# Reading a nanobody interface, side chain by side chain

The target is a DUF2218 domain-containing protein from Alphaproteobacteria, possibly just one domain of it: MSTIAAKVATPNGGKYVRQVCKHWSHKFEVEVEGDTGKVHFPSAVTTMAGDEEGIAIEITGEDKATLERLTEVVANHIDRFAFREGSLNYEWSWQ

The starting binder is a 112-residue nanobody: EVQLVESGGGLVQAGGSLRLSCVASGIGIELSILAWYRQPPGNERDWVATIVLDMVAYADSVKGRFTVSRDNAKNTLYLQMNSLEPEDTATYYCWDDFYEIWGQGTLVTVSS

A model of the two together, with the target as the first chain:
């Protein structure tokens, strides 16, 4: 199991986490508490925690190559809700 | 405009095989979350499979017989259906997670 994580600066972190989790709640198993959500993909888990400073994202799974590509999927979905801000800055790092 | 167009359906005898295609436009399929659904005559749509990158989940009723793959250069999602049974008779739909759009569907009829 490997974990890749990012912190994203935005004043709207909680809002974006709620929007993405709501979007995926009809398609995947999603656990939500406040502005924190956990999304279960077939072989990976994404945890997102949002506040007024940004979003803390962690993606955990077995295959590093798959996790690197999943960062793009997750970032693209957050970016679609954050369209008014333009592109957010994601700095991914292995844990 | 985002569109999904299914093809490859037809009449096939039990035990046979078909490959369905779903051509996407307006979105790139590599990073998309995509799914196959089917609607048997007179019934509701049933989930068949979902693909996220290299991760595929299958309904129990098709596991081992159906395989999802994609060709990123052709922006096309495939459903390979083997060992077909009459119960697989349905209109098959491709579905995109983000835009929540369906294709027009392609009919598969499996005769006994």

On the target, the site includes a helical stretch bearing H23, W24 and K27, with F28 just beyond it. A strand and loop present F41, P42, S43 and A44, and a helical face runs from A65 to R80. Numbering is sequential along each chain and follows no antibody scheme.

Structures and outcomes here are computed, with each effect reflecting how a prediction model rates the interface. Each variant is built on the running best and compared with it.

## CDR2 and the F28 and F41 patch

What happens when the binder takes V52->M and L53->W together?

Result: Predicted affinity decreases sharply. V52 rests against the target's F28 and F41, and L53 against R69, L70 and V73. The variant has no reliable pose. Two larger side chains may crowd this surface, but their effects cannot be separated.

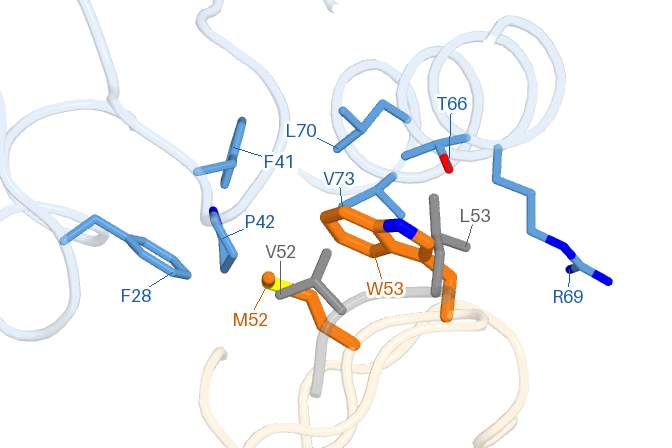
V52->M and L53->W near the target's F28, F41, R69, L70 and V73, with old side chains gray, new ones orange and target residues blue. Dashes in these pictures mark polar contacts in a single prediction; the description keeps to bonds found in a majority of the models.

## CDR3 beside H23, W24 and K27

How does D97->T fare?

Result: The variant is a poorer predicted binder. D97 hydrogen-bonds to the target's H23 and W24 and lies against H23 and K27. Threonine keeps only a backbone hydrogen bond to H23 and contact with K27. The binder's A35 and Y37 pick up K27, but its F98 loses H77. The carboxylate seems to provide bonds that a hydroxyl cannot replace.

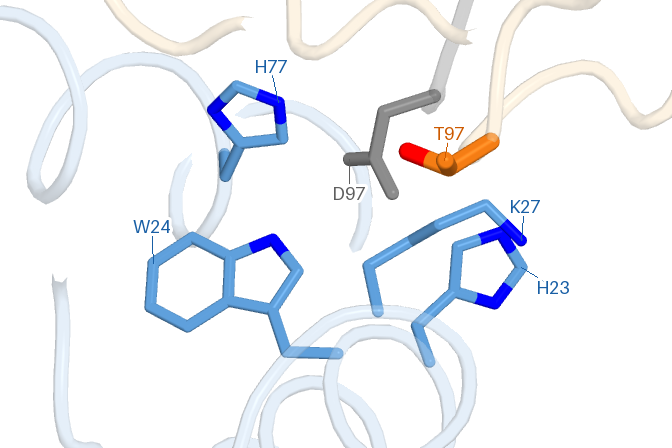
D97->T beside the target's H23, W24, K27 and H77.

## The hydrophobic center

What about I33->L with A57->L?

Result: The predicted effect is negative. I33 touches the target's W24, F28, V73 and H77, while leucine reaches only the first two. L57 adds F28 to its existing P42 contact, and the binder's V52 gains V73. The shorter reach at 33 is a plausible cause, though this pair does not isolate it.

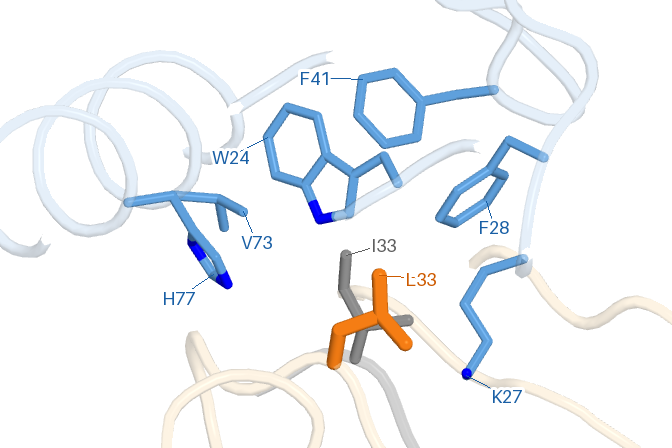
I33->L among the target's W24, F28, V73 and H77.

What does V52->G do?

Result: It is expected to hurt badly, and the model cannot place the nanobody with confidence. Glycine removes the side chain that meets the target's F28 and F41. That probably leaves a hydrophobic gap, and it may also loosen CDR2.

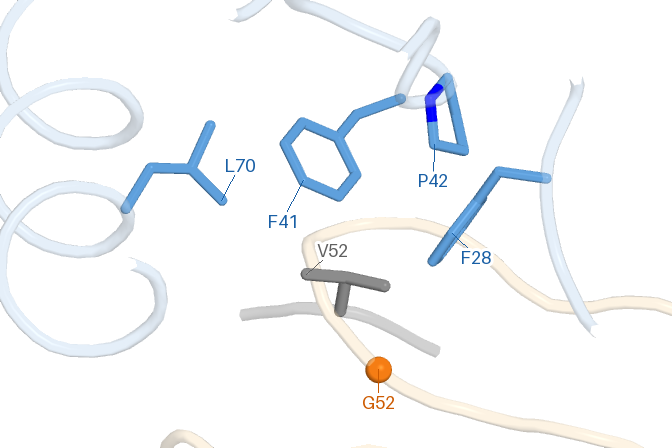
V52->G near the target's F28, F41, P42 and L70.

## CDR3 between the helices

How does F98->M compare?

Result: Predicted affinity increases, and this variant becomes the running best. F98 lies against the target's H77 and R80. Methionine keeps H77, adds N76 and hydrogen-bonds to R80 through its backbone. A flexible chain may follow this polar surface more easily than a rigid ring.

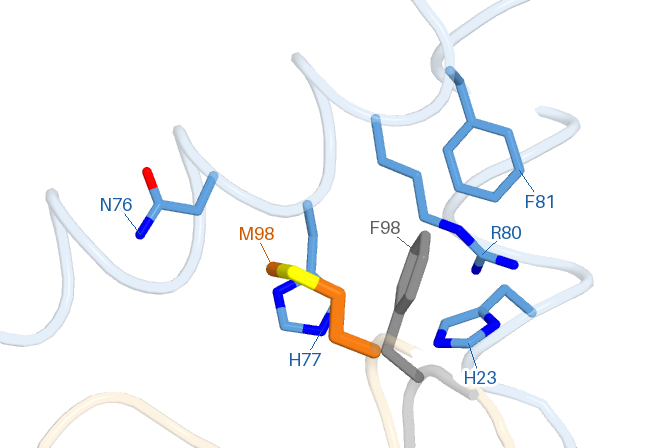
F98->M beside the target's N76, H77 and R80.

What is the effect of D97->R?

Result: The variant is a much poorer predicted binder, with no dependable pose. In the running best, D97 hydrogen-bonds to the target's H23, W24 and H77 and forms a salt bridge with K27. Arginine is bulkier and would bring positive charge close to that lysine, so both size and charge may count against it.

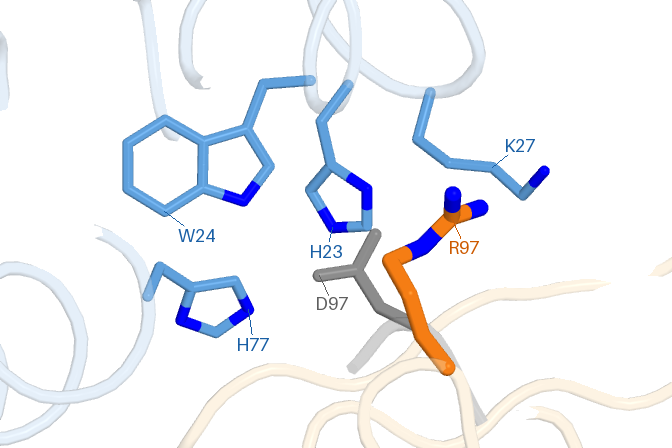
D97->R near the target's H23, W24, K27 and H77.

And D97->S?

Result: Predicted affinity decreases. Serine keeps the backbone hydrogen bond to the target's H23 and a bond to H77, but loses W24 and the K27 salt bridge. Together with threonine and arginine, it suggests that this position needs negative charge as well as polarity.

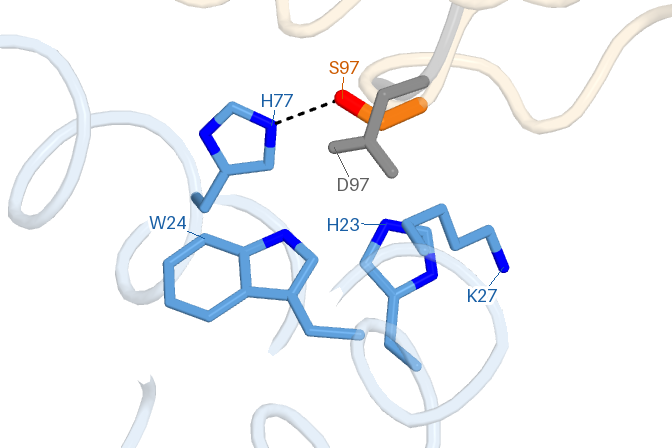
D97->S near the target's H23, W24, K27 and H77.

## Around P42 and K27

What comes of pairing V52->I with W95->Y?

Result: The pair is expected to help, and both substitutions are carried forward. I52 keeps the target's F41 and trades F28 for P42 and L70, while Y95 sits against K27 as tryptophan did. At the target's R80, the binder's Y99 gains contact and its E100 loses a salt bridge. Isoleucine's extra carbon may fill the hydrophobic patch better, but either substitution could be responsible.

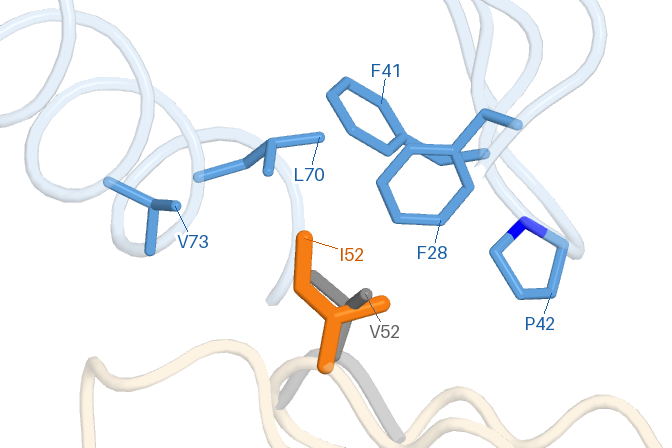
V52->I among the target's F28, F41, P42, L70 and V73.

How do V56->D and E100->D fare together?

Result: Their predicted effect is negative. Position 56 only grazes the target's P42 before and after. E100 lies against H23 and forms a salt bridge with K27, whereas the shorter aspartate merely brushes R80. The binder's Y99 also loses R80. Reach may matter as much as charge at 100, although D56 could contribute too.

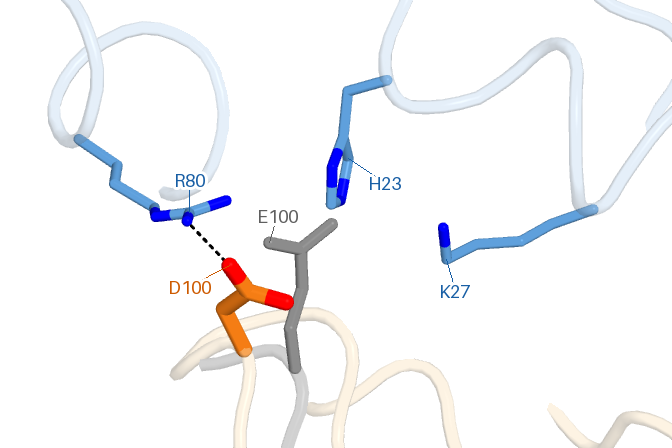
E100->D near the target's H23, K27 and R80.

## The T66 to V73 helical face

What does L53->A change?

Result: This variant is a better predicted binder and becomes the running best. Alanine keeps the target's R69 and L70 but gives up V73, which the binder's I52 now covers. The binder's L31 moves from V73 to N76, where its backbone makes a hydrogen bond. The gain comes despite losing the binder's E30 salt bridge to R69 and its D97 bond to H77. A small side chain may let the loops settle more comfortably against the helix.

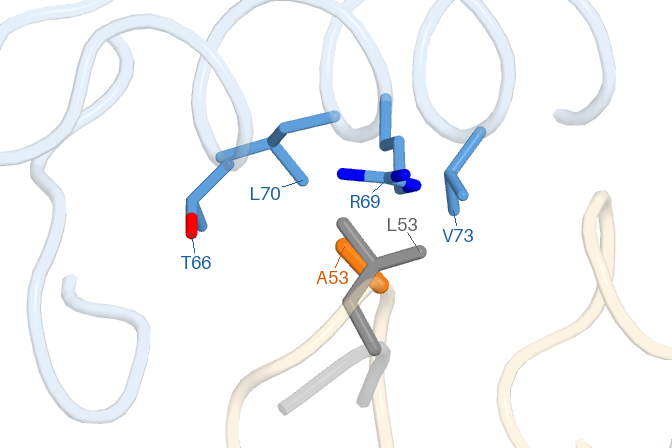
L53->A facing the target's T66, R69, L70 and V73.

What happens with L31->T and A53->W?

Result: Predicted affinity decreases steeply, and no trustworthy pose emerges. L31 contacts the target's E72 and N76, and A53 contacts R69 and L70. Both variants containing W53 lose their pose, which suggests too little room for the ring. Each carries a second substitution, however, so tryptophan is only a suspect.

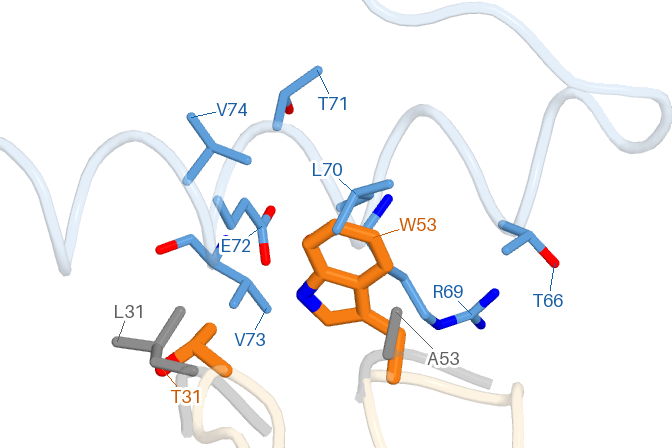
A53->W and L31->T laid onto the earlier design's pose, near the target's R69, L70, E72 and V73.

What about A53->S?

Result: It is expected to hurt. Serine keeps the target's R69 and hydrogen-bonds to the backbone of T66, but loses L70. The binder's E30 regains its R69 salt bridge, while its L31 loses N76. Its D54 stops packing against R69 and approaches the target's similarly charged D63. Position 53 appears to prefer a side chain that is nonpolar as well as small.

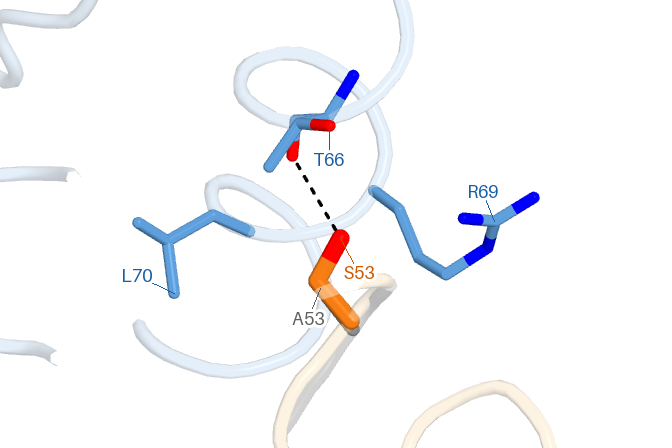
A53->S facing the target's T66, R69 and L70.

## From the P42 loop along the helix

How does M55->N compare?

Result: The predicted effect is strongly negative. M55 touches the target's F41, P42, S43, A44, T66 and L70. Asparagine hydrogen-bonds to S43 and T66 but packs only against S43. Elsewhere, the binder's E30 and D97 gain hydrogen bonds, while its L31 loses N76 and its D54 loses packing against R69. The new polar bonds apparently cannot repay the lost hydrophobic burial.

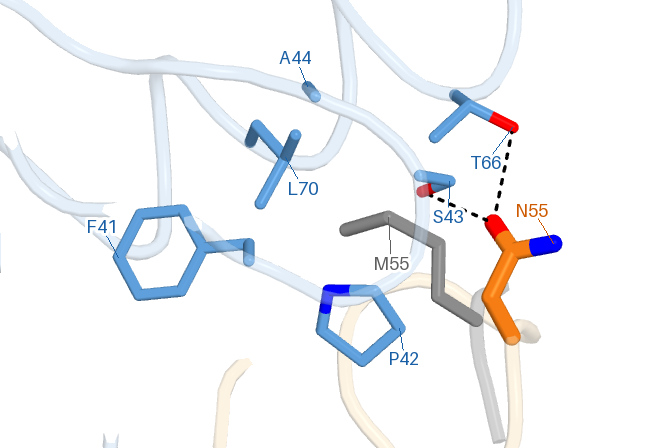
M55->N among the target's F41, P42, S43, A44, T66 and L70.

What do D54->Y and M98->K do together?

Result: Predicted affinity increases, and both join the running best. Y54 exchanges a salt bridge with the target's R69 for a hydrogen bond, and spreads its ring over A65, T66 and R69. K98 keeps methionine's contacts with H77 and R80, and also packs against N76 and hydrogen-bonds to its side chain and backbone. The binder's L31 loses some N76 contact. Both new residues combine a packing surface with a polar tip, and neither can be credited alone.

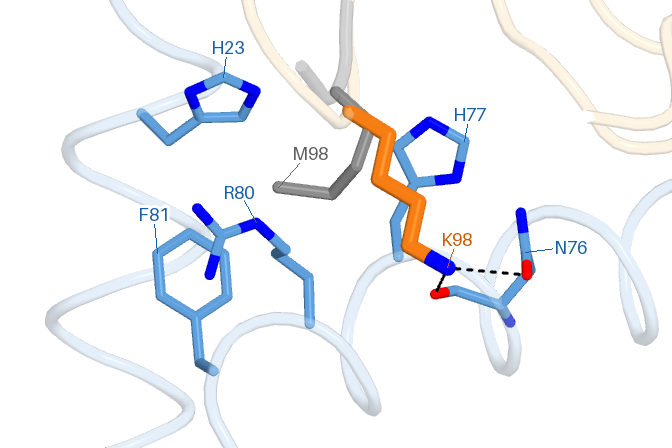
M98->K beside the target's N76, H77 and R80.

## The hydrophobic contacts of CDR1 and CDR2

What does I33->L do on its own?

Result: The variant is a poorer predicted binder. Leucine keeps the target's W24, F28 and H77 but misses V73, as it did when paired with A57->L. The binder's I52 loses P42, and its K98 gives up both N76 hydrogen bonds while gaining a backbone bond to H77. The two isomers have the same size, so isoleucine's branching near the backbone probably fits better.

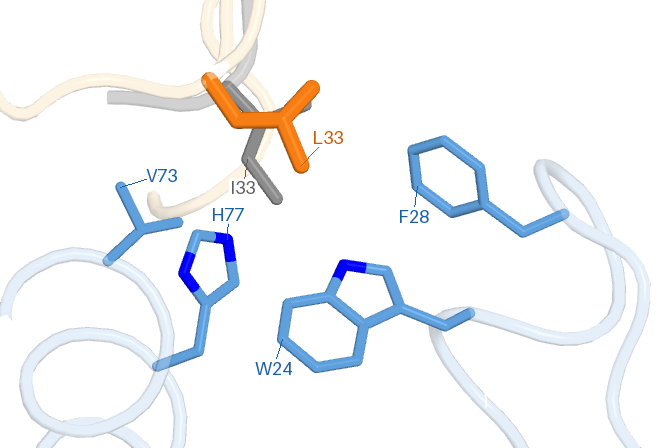
I33->L among the target's W24, F28, V73 and H77.

How does M55->V fare?

Result: Predicted affinity decreases. Valine touches only the target's S43, leaving F41, P42, A44, T66 and L70 behind. It costs less than asparagine did in an earlier background, but being nonpolar is evidently insufficient. Methionine's length probably lets it bridge the loop and the helix.

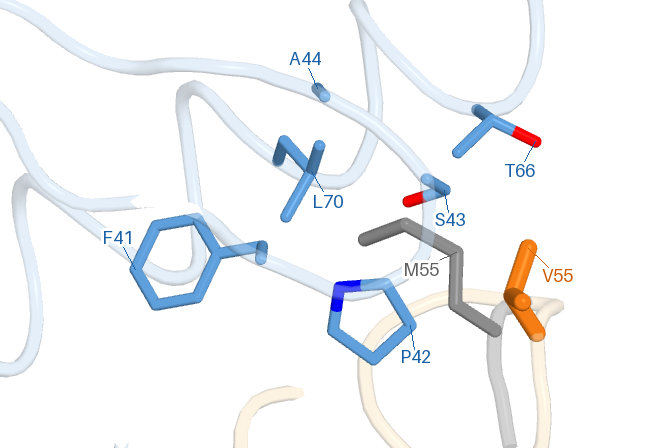
M55->V among the target's F41, P42, S43, A44, T66 and L70.

## What this target wants from a binder

The overall best design carries V52->I, L53->A, D54->Y, W95->Y and F98->K, the last by way of methionine. It is a far better predicted binder than the start, and its interface is modelled with confidence.

Its sequence is: EVQLVESGGGLVQAGGSLRLSCVASGIGIELSILAWYRQPPGNERDWVATIIAYMVAYADSVKGRFTVSRDNAKNTLYLQMNSLEPEDTATYYCYDDKYEIWGQGTLVTVSS

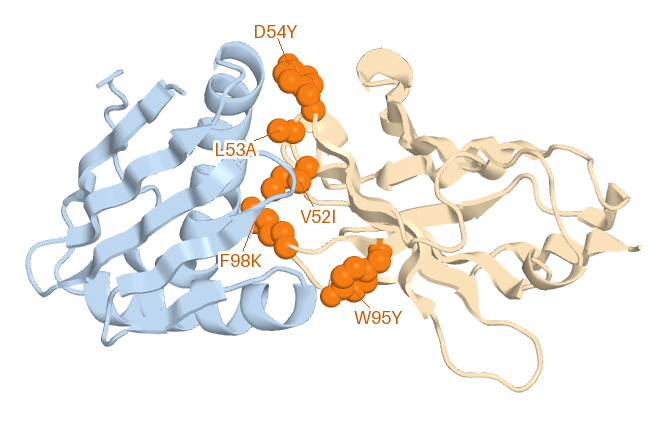
The whole final complex, with the target pale blue, the binder pale orange and side chains that differ from the start as orange spheres.

The predictions favor a closely fitted hydrophobic center. The binder's I33 spans the target's W24, F28, V73 and H77, and a branched nonpolar residue at 52 covers F41 and its neighbors. Position 53 does best with alanine against the helix, while the long M55 reaches from the P42 loop to T66 and L70.

In CDR3, they favor aspartate at 97 to engage the target's H23, W24 and K27, and a long, flexible side chain at 98 along N76, H77 and R80. Y54, Y95, K98 and glutamate at 100 also belong to the favored design, though the evidence for each, as for I52, comes from paired substitutions.

The predictions argue against leucine at 33, glycine at 52, serine and probably tryptophan at 53, shorter side chains at 55, and neutral or positive replacements for D97. In these models, a new hydrogen bond at 53 or 55 does not make up for lost hydrophobic packing.